Mutations in a minibinder against an SCP domain-containing protein

The target is an SCP domain-containing protein from a Deltaproteobacteria bacterium. Its site comprises a β-strand, neighboring helices and several loops.

Target sequence: MTNFSPMRRLLTIALLLAGSACGFGSDGASGSGTPEPTPPGEPQVWLDTQNAVRHRAQPPPVPALADFTWSSAAAAVAQDWANRCTYQHNAGRGNRGENIAASAPPGSTIADTVNAWAGEASFYDHAKNSCDAGQDCGHYTQIVWRDSVRAGCARQTCTINSPFGAQNPNWDFWVCDYEPPGNVIGQRPY

Starting sequence of the 63-residue binder: MLKNLKFKNKKLNDDFVAFLLESRKGDSKIYILVFRKDKKPFLGFVKDREVLKKIAEELFEKK

Predicted complex (target, then binder):
Amino acid sequence: MTNFSPMRRLLTIALLLAGSACGFGSDGASGSGTPEPTPPGEPQVWLDTQNAVRHRAQPPPVPALADFTWSSAAAAVAQDWANRCTYQHNAGRGNRGENIAASAPPGSTIADTVNAWAGEASFYDHAKNSCDAGQDCGHYTQIVWRDSVRAGCARQTCTINSPFGAQNPNWDFWVCDYEPPGNVIGQRPY
Amino acid sequence: MLKNLKFKNKKLNDDFVAFLLESRKGDSKIYILVFRKDKKPFLGFVKDREVLKKIAEELFEKK
Repeated sequence: MTNFSPMRRLLTIALLLAGSACGFGSDGASGSGTPEPTPPGEPQVWLDTQNAVRHRAQPPPVPALADFTWSSAAAAVAQDWANRCTYQHNAGRGNRGENIAASAPPGSTIADTVNAWAGEASFYDHAKNSCDAGQDCGHYTQIVWRDSVRAGCARQTCTINSPFGAQNPNWDFWVCDYEPPGNVIGQRPY
Repeated sequence: MLKNLKFKNKKLNDDFVAFLLESRKGDSKIYILVFRKDKKPFLGFVKDREVLKKIAEELFEKK
């Protein structure tokens, strides 16, 4: 009769260790390496519409572009900027790329905005990494930038500073910020 | 979606370019305004041709 009490005490110790909820709290400590969950609603629409552009990029990227995941930090920066209702890039965005757009009257969709940015693909020459004269391709190239892996976006309906003039005083300001930044001069997006 | 654009109304003046994104069926239209204002690029869009016309008239007054 040589054992027996140690096994009962081991079971007691195991229950005490299992009661340590601190292991679940460590998700916050280790979560920096995993993508944020996407909030429901507009954040998911922002990702779905831009990831559709990444999936259909021409020529097809090899390997395929990773999907953007949501950055709540980038989204907070984008929303704070959109709230200022001043059509310009955010010089205070930190180490982030940025796409902006304006639309009037209010009531356009996220898909409309992404389509306006992605429509620049028709002016972009991937082989030359060049844009047709008089056009801007940087919104498209940011969306299909391989090394950008997170996006955070916002919109604001504005009643001041309309870029469309006094007859269209109400407008939407659209802002997406990207992490890491894309559009490095001299580099193709993929 | 709106990939089969025929480019129209390319330029109203030195500071303004407008073009159309339209589906092949013509059931989705975005009028894109690209211009330089104060040496800053601008991407705007509208979904109504009459709104585009009013914006162009107000911002890029003809002489």

All structures and changes in binding described here are computed, and none has been measured. In the starting model, binder L43 and F45 pair through backbone hydrogen bonds with the target strand at A102 and A104, while the binder helix lies against the target loop from F164 to N168. Each variant is made from, and compared with, the best design so far, called the working design.

K47E reverses the charge of a binder loop residue that touches target S108 and forms a salt bridge with target D112. The predicted interface after K47E is far less stable, and the mutation is dropped. No reliable bound arrangement emerges, probably because attraction to D112 becomes repulsion.

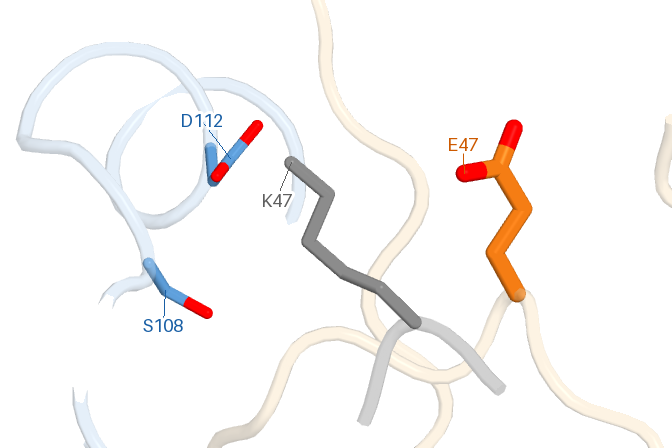
K47E beside target S108 and D112, with the old side chain in gray, the new one in orange and target residues in blue. Throughout, dashed lines are the polar contacts of just the one model drawn; the text counts only contacts that most of the models share.

G44M adds a side chain within the binder's pairing strand, where glycine only grazes target A102 and F164. Following G44M, predicted binding is greatly reduced, so glycine stays. The binder cannot be placed with confidence, which suggests that methionine has no room where the strands meet.

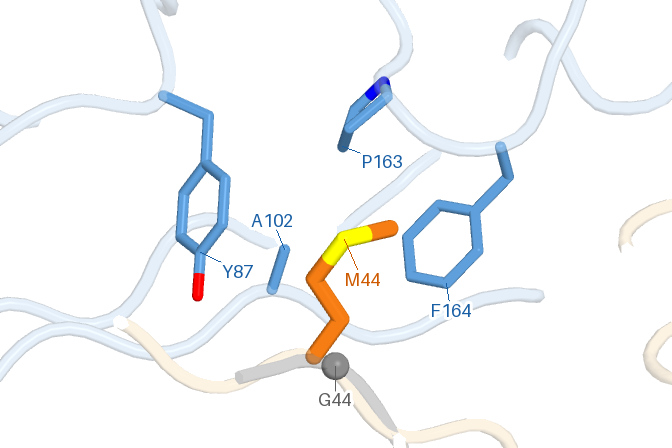
G44M with target Y87, A102, P163 and F164.

V34R replaces a binder strand residue that has no consistent contact with the target. The model indicates that V34R strengthens the interface, and it enters the working design. Arginine forms a salt bridge with target E120, rests against target D136 and hydrogen bonds to its backbone. Its length and charge likely let it engage an acidic patch beyond the reach of valine.

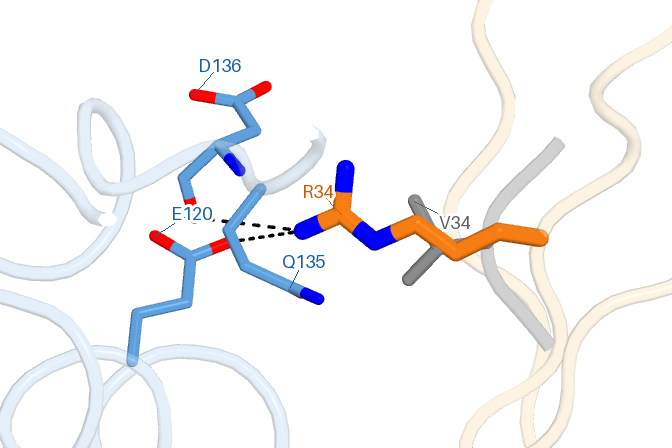
V34R with target E120, Q135 and D136.

F7Y adds a hydroxyl to a binder strand residue that lies against target F123. Predicted affinity holds, and the mutation is not adopted. Tyrosine keeps that contact and also reaches target S122, but binder R34 loses its salt bridge, so the changes may offset each other.

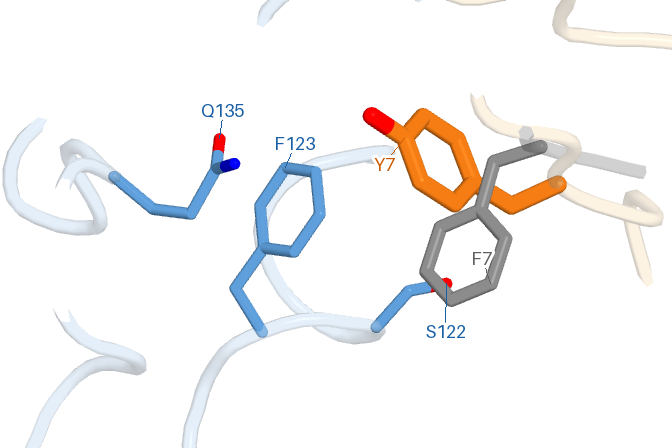
F7Y with target S122, F123 and Q135.

F35K puts a charge on a binder strand at a position that just brushes target P163. The change is about neutral for predicted binding, and F35 remains. Lysine finds no lasting partner, and the faint contact it gives up probably contributes little at this stage. Elsewhere, binder R34 trades its salt bridge for a hydrogen bond to the backbone of target G134, and binder I55 gains contact with target N168.

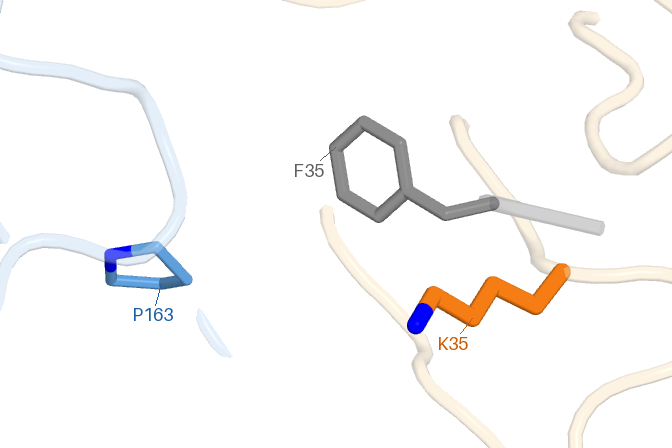
F35K with target P163.

E58Q neutralizes a binder helix residue that lies along target G165, A166 and Q167 and hydrogen bonds to the backbone of the latter two. The computed effect on binding is detrimental, so E58 is retained. Glutamine still touches Q167 and bonds to target N168, but the backbone bonds disappear, and target F164 loses contact with binder L59 while gaining L33. A carboxylate probably suits the backbone NH groups of this loop better than an amide does.

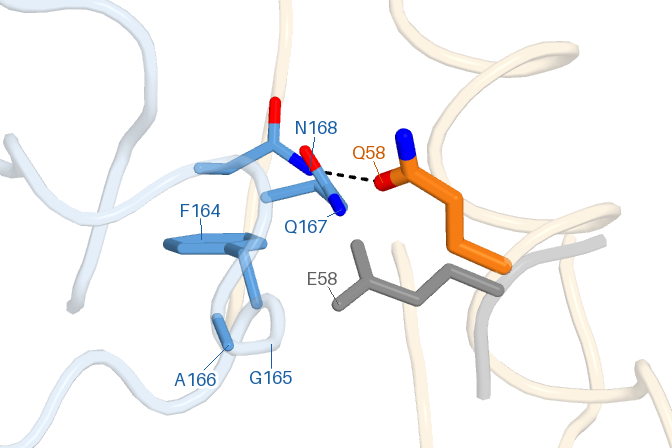
E58Q with the target loop from F164 to N168.

F45P alters a binder residue whose backbone bonds to target A102 and A104 and which nestles among target S103, S108, D112, T113, A116 and W174. The modelled interface after F45P is much less stable, and the variant is set aside. No dependable complex is obtained. Proline lacks a backbone NH and fits poorly in strands, so it likely disrupts the pairing.

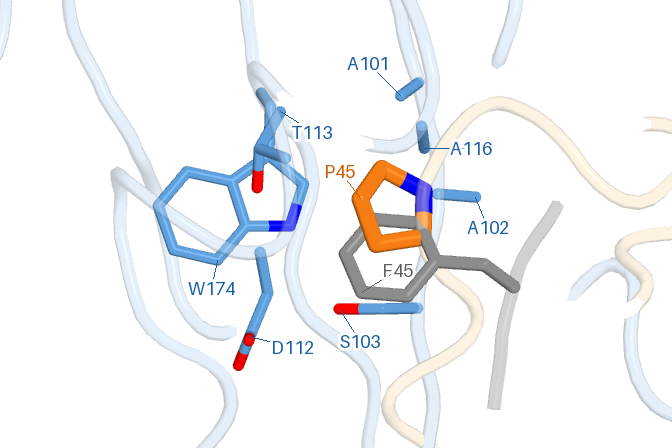
F45P with target A101, A102, S103, D112, T113, A116 and W174.

F42V shrinks a residue of the binder's pairing strand that contacts target Y87, A102, P163 and F164. Following F42V, predicted binding is enhanced, and the mutation is carried forward. Valine keeps only Y87 and P163, but binder L33 and F35 now meet F164, and binder K37 bonds to the backbone of target S162. Although binder L43 loses target W117, the smaller, strand-favoring residue may let the neighboring binder strand settle against the target loop.

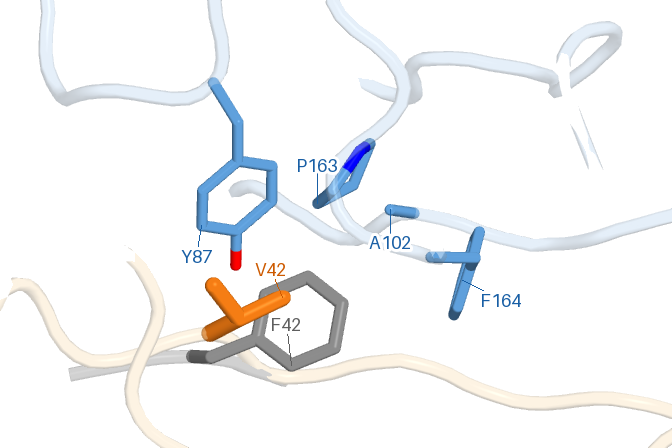
F42V with target Y87, A102, P163 and F164.

N4S shortens a binder loop residue with no persistent target contact. According to the model, N4S leaves the interface about as strong as before, and it is not kept. Serine also makes no regular contact, consistent with a position outside the interface.

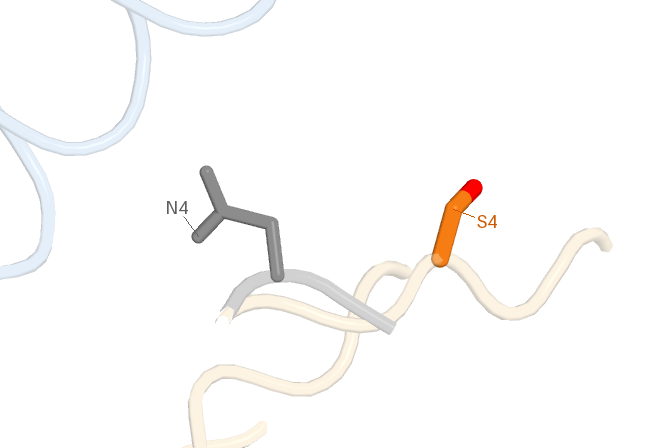
N4S, with no target residue near enough to be drawn.

V51F enlarges a binder helix residue that sits against target P105. As a result, predicted affinity falls sharply, and V51 stays. Phenylalanine touches target A104 and N168 as well as P105, but the binder shifts on the target. The ring probably gains these contacts by pushing the binder out of a better fit.

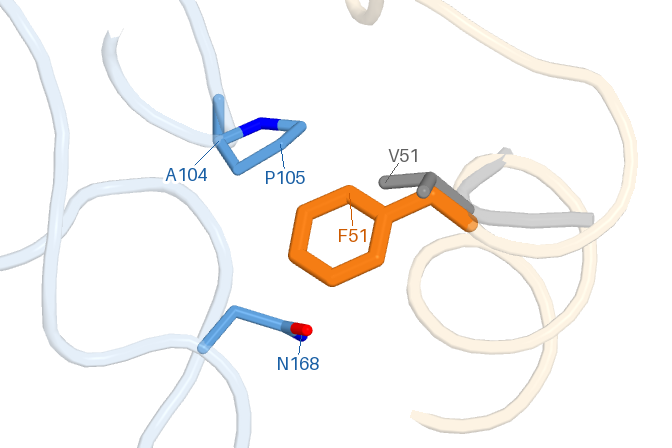
V51F with target A104, P105 and N168.

F45I substitutes a branched aliphatic side chain for the binder ring lodged between the target strand and the helix carrying T113 and A116. The change is roughly neutral for modelled binding, so the working design keeps F45. Isoleucine preserves the backbone bonds and the contacts with target S103, T113 and A116, but gives up S108, D112 and W174, while binder I30 gains A116. Taken with F45P, this suggests that strand pairing and hydrophobic packing matter more here than aromaticity.

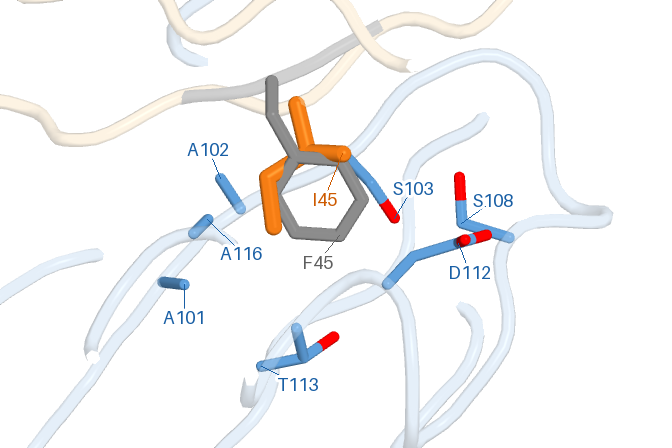
F45I with target A101, A102, S103, S108, D112, T113 and A116.

V51H places a polar ring at the binder position facing target P105. Its predicted effect on binding is strongly detrimental, and it is discarded. The model finds no convincing placement for the binder. Since histidine and phenylalanine both fare badly, bulk is a likelier cause than polarity.

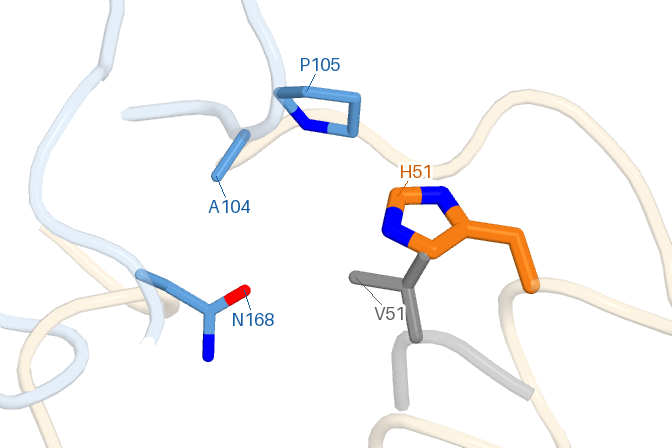
V51H with target A104, P105 and N168.

L12E introduces an acid at a binder strand position that does not regularly touch the target. The predicted interface after L12E is more stable, and the mutation joins the working design. Glutamate makes no regular contact either. Elsewhere, binder I30 gains target N115 and A116, and binder L43 gains target A101, while binder L33 and K37 lose their links to target F164 and S162. The effect appears indirect, and the contacts do not explain it.

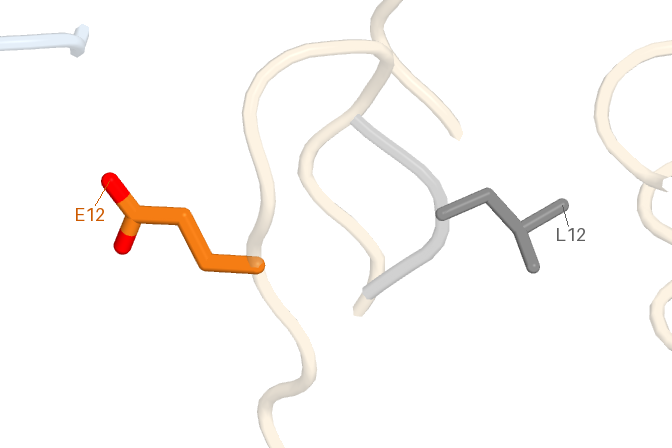
L12E, with no target residue near enough to be drawn.

I55F puts a ring on the binder helix where isoleucine meets target F164 and N168. Following I55F, computed binding is greatly reduced, so I55 is retained. No well-defined complex results. As at position 51, the helix probably lies too close to the target to accommodate a ring.

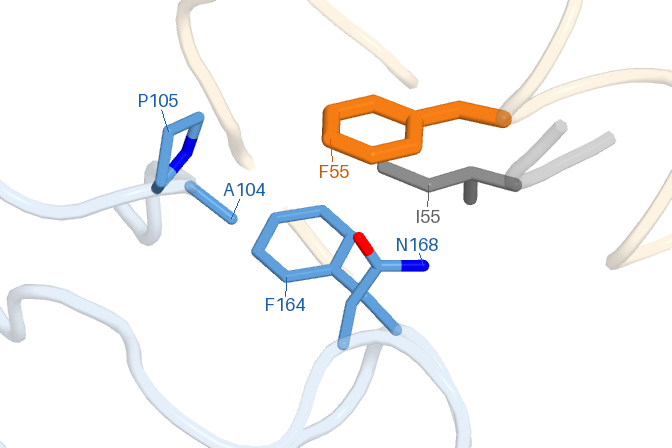
I55F with target A104, P105, F164 and N168.

K11F exchanges a charged binder strand residue, which has no stable target contact, for an aromatic one. The model indicates that K11F weakens the interface, and it is not adopted. Phenylalanine gains no partner, and binder L43 loses target A101, but the contacts offer no direct explanation.

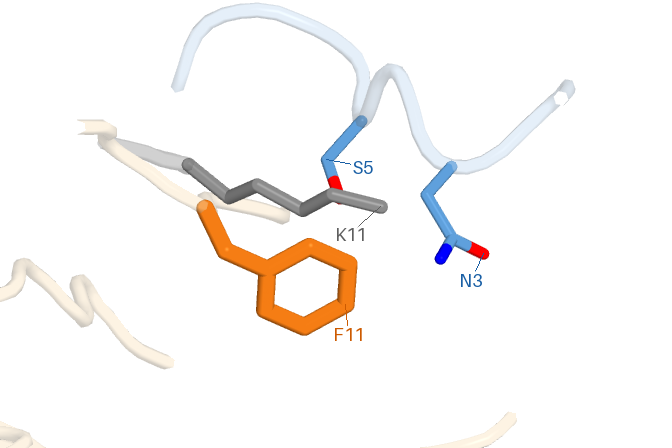
K11F with target N3 and S5.

The best design overall is L12E/V34R/F42V, which is predicted to bind far better than the starting design and has a confidently modelled interface.

Final sequence: MLKNLKFKNKKENDDFVAFLLESRKGDSKIYILRFRKDKKPVLGFVKDREVLKKIAEELFEKK

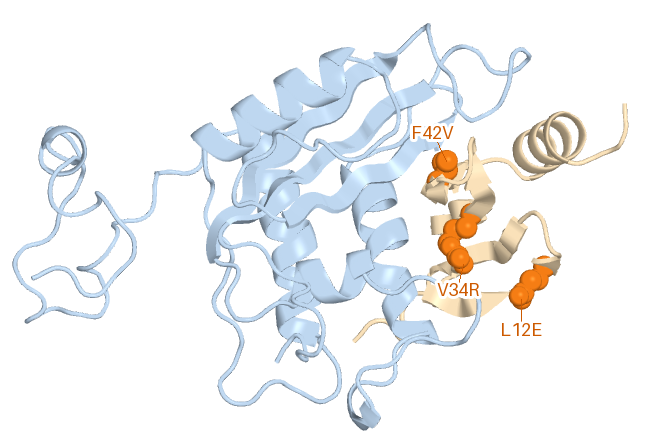
The whole final complex, with the target in pale blue, the binder in pale orange and the side chains of L12E/V34R/F42V as orange spheres.

The predictions favor a binder that pairs a strand with target A102 and A104 through positions 43 and 45. Both carry hydrophobic side chains: leucine at 43 against target A101 and H139, and phenylalanine or isoleucine at 45 against target T113 and A116. Their neighbors do better small, with valine preferred to phenylalanine at 42 and glycine to methionine at 44. On the binder helix, the aliphatic V51, I55 and L59 cover target P105 and F164.

Around this core, the models favor lysine at 47 opposite target D112, glutamate at 58 for the backbone of target A166 and Q167, and arginine at 34, which in the final complex bonds to target G134 and Q135 rather than E120. Away from the interface, K11 and E12 are preferred to the hydrophobic alternatives examined, for unclear reasons. The predictions argue against proline at 45, bulk at 44, rings at 51 or 55, an acid facing target D112 and loss of the carboxylate at 58.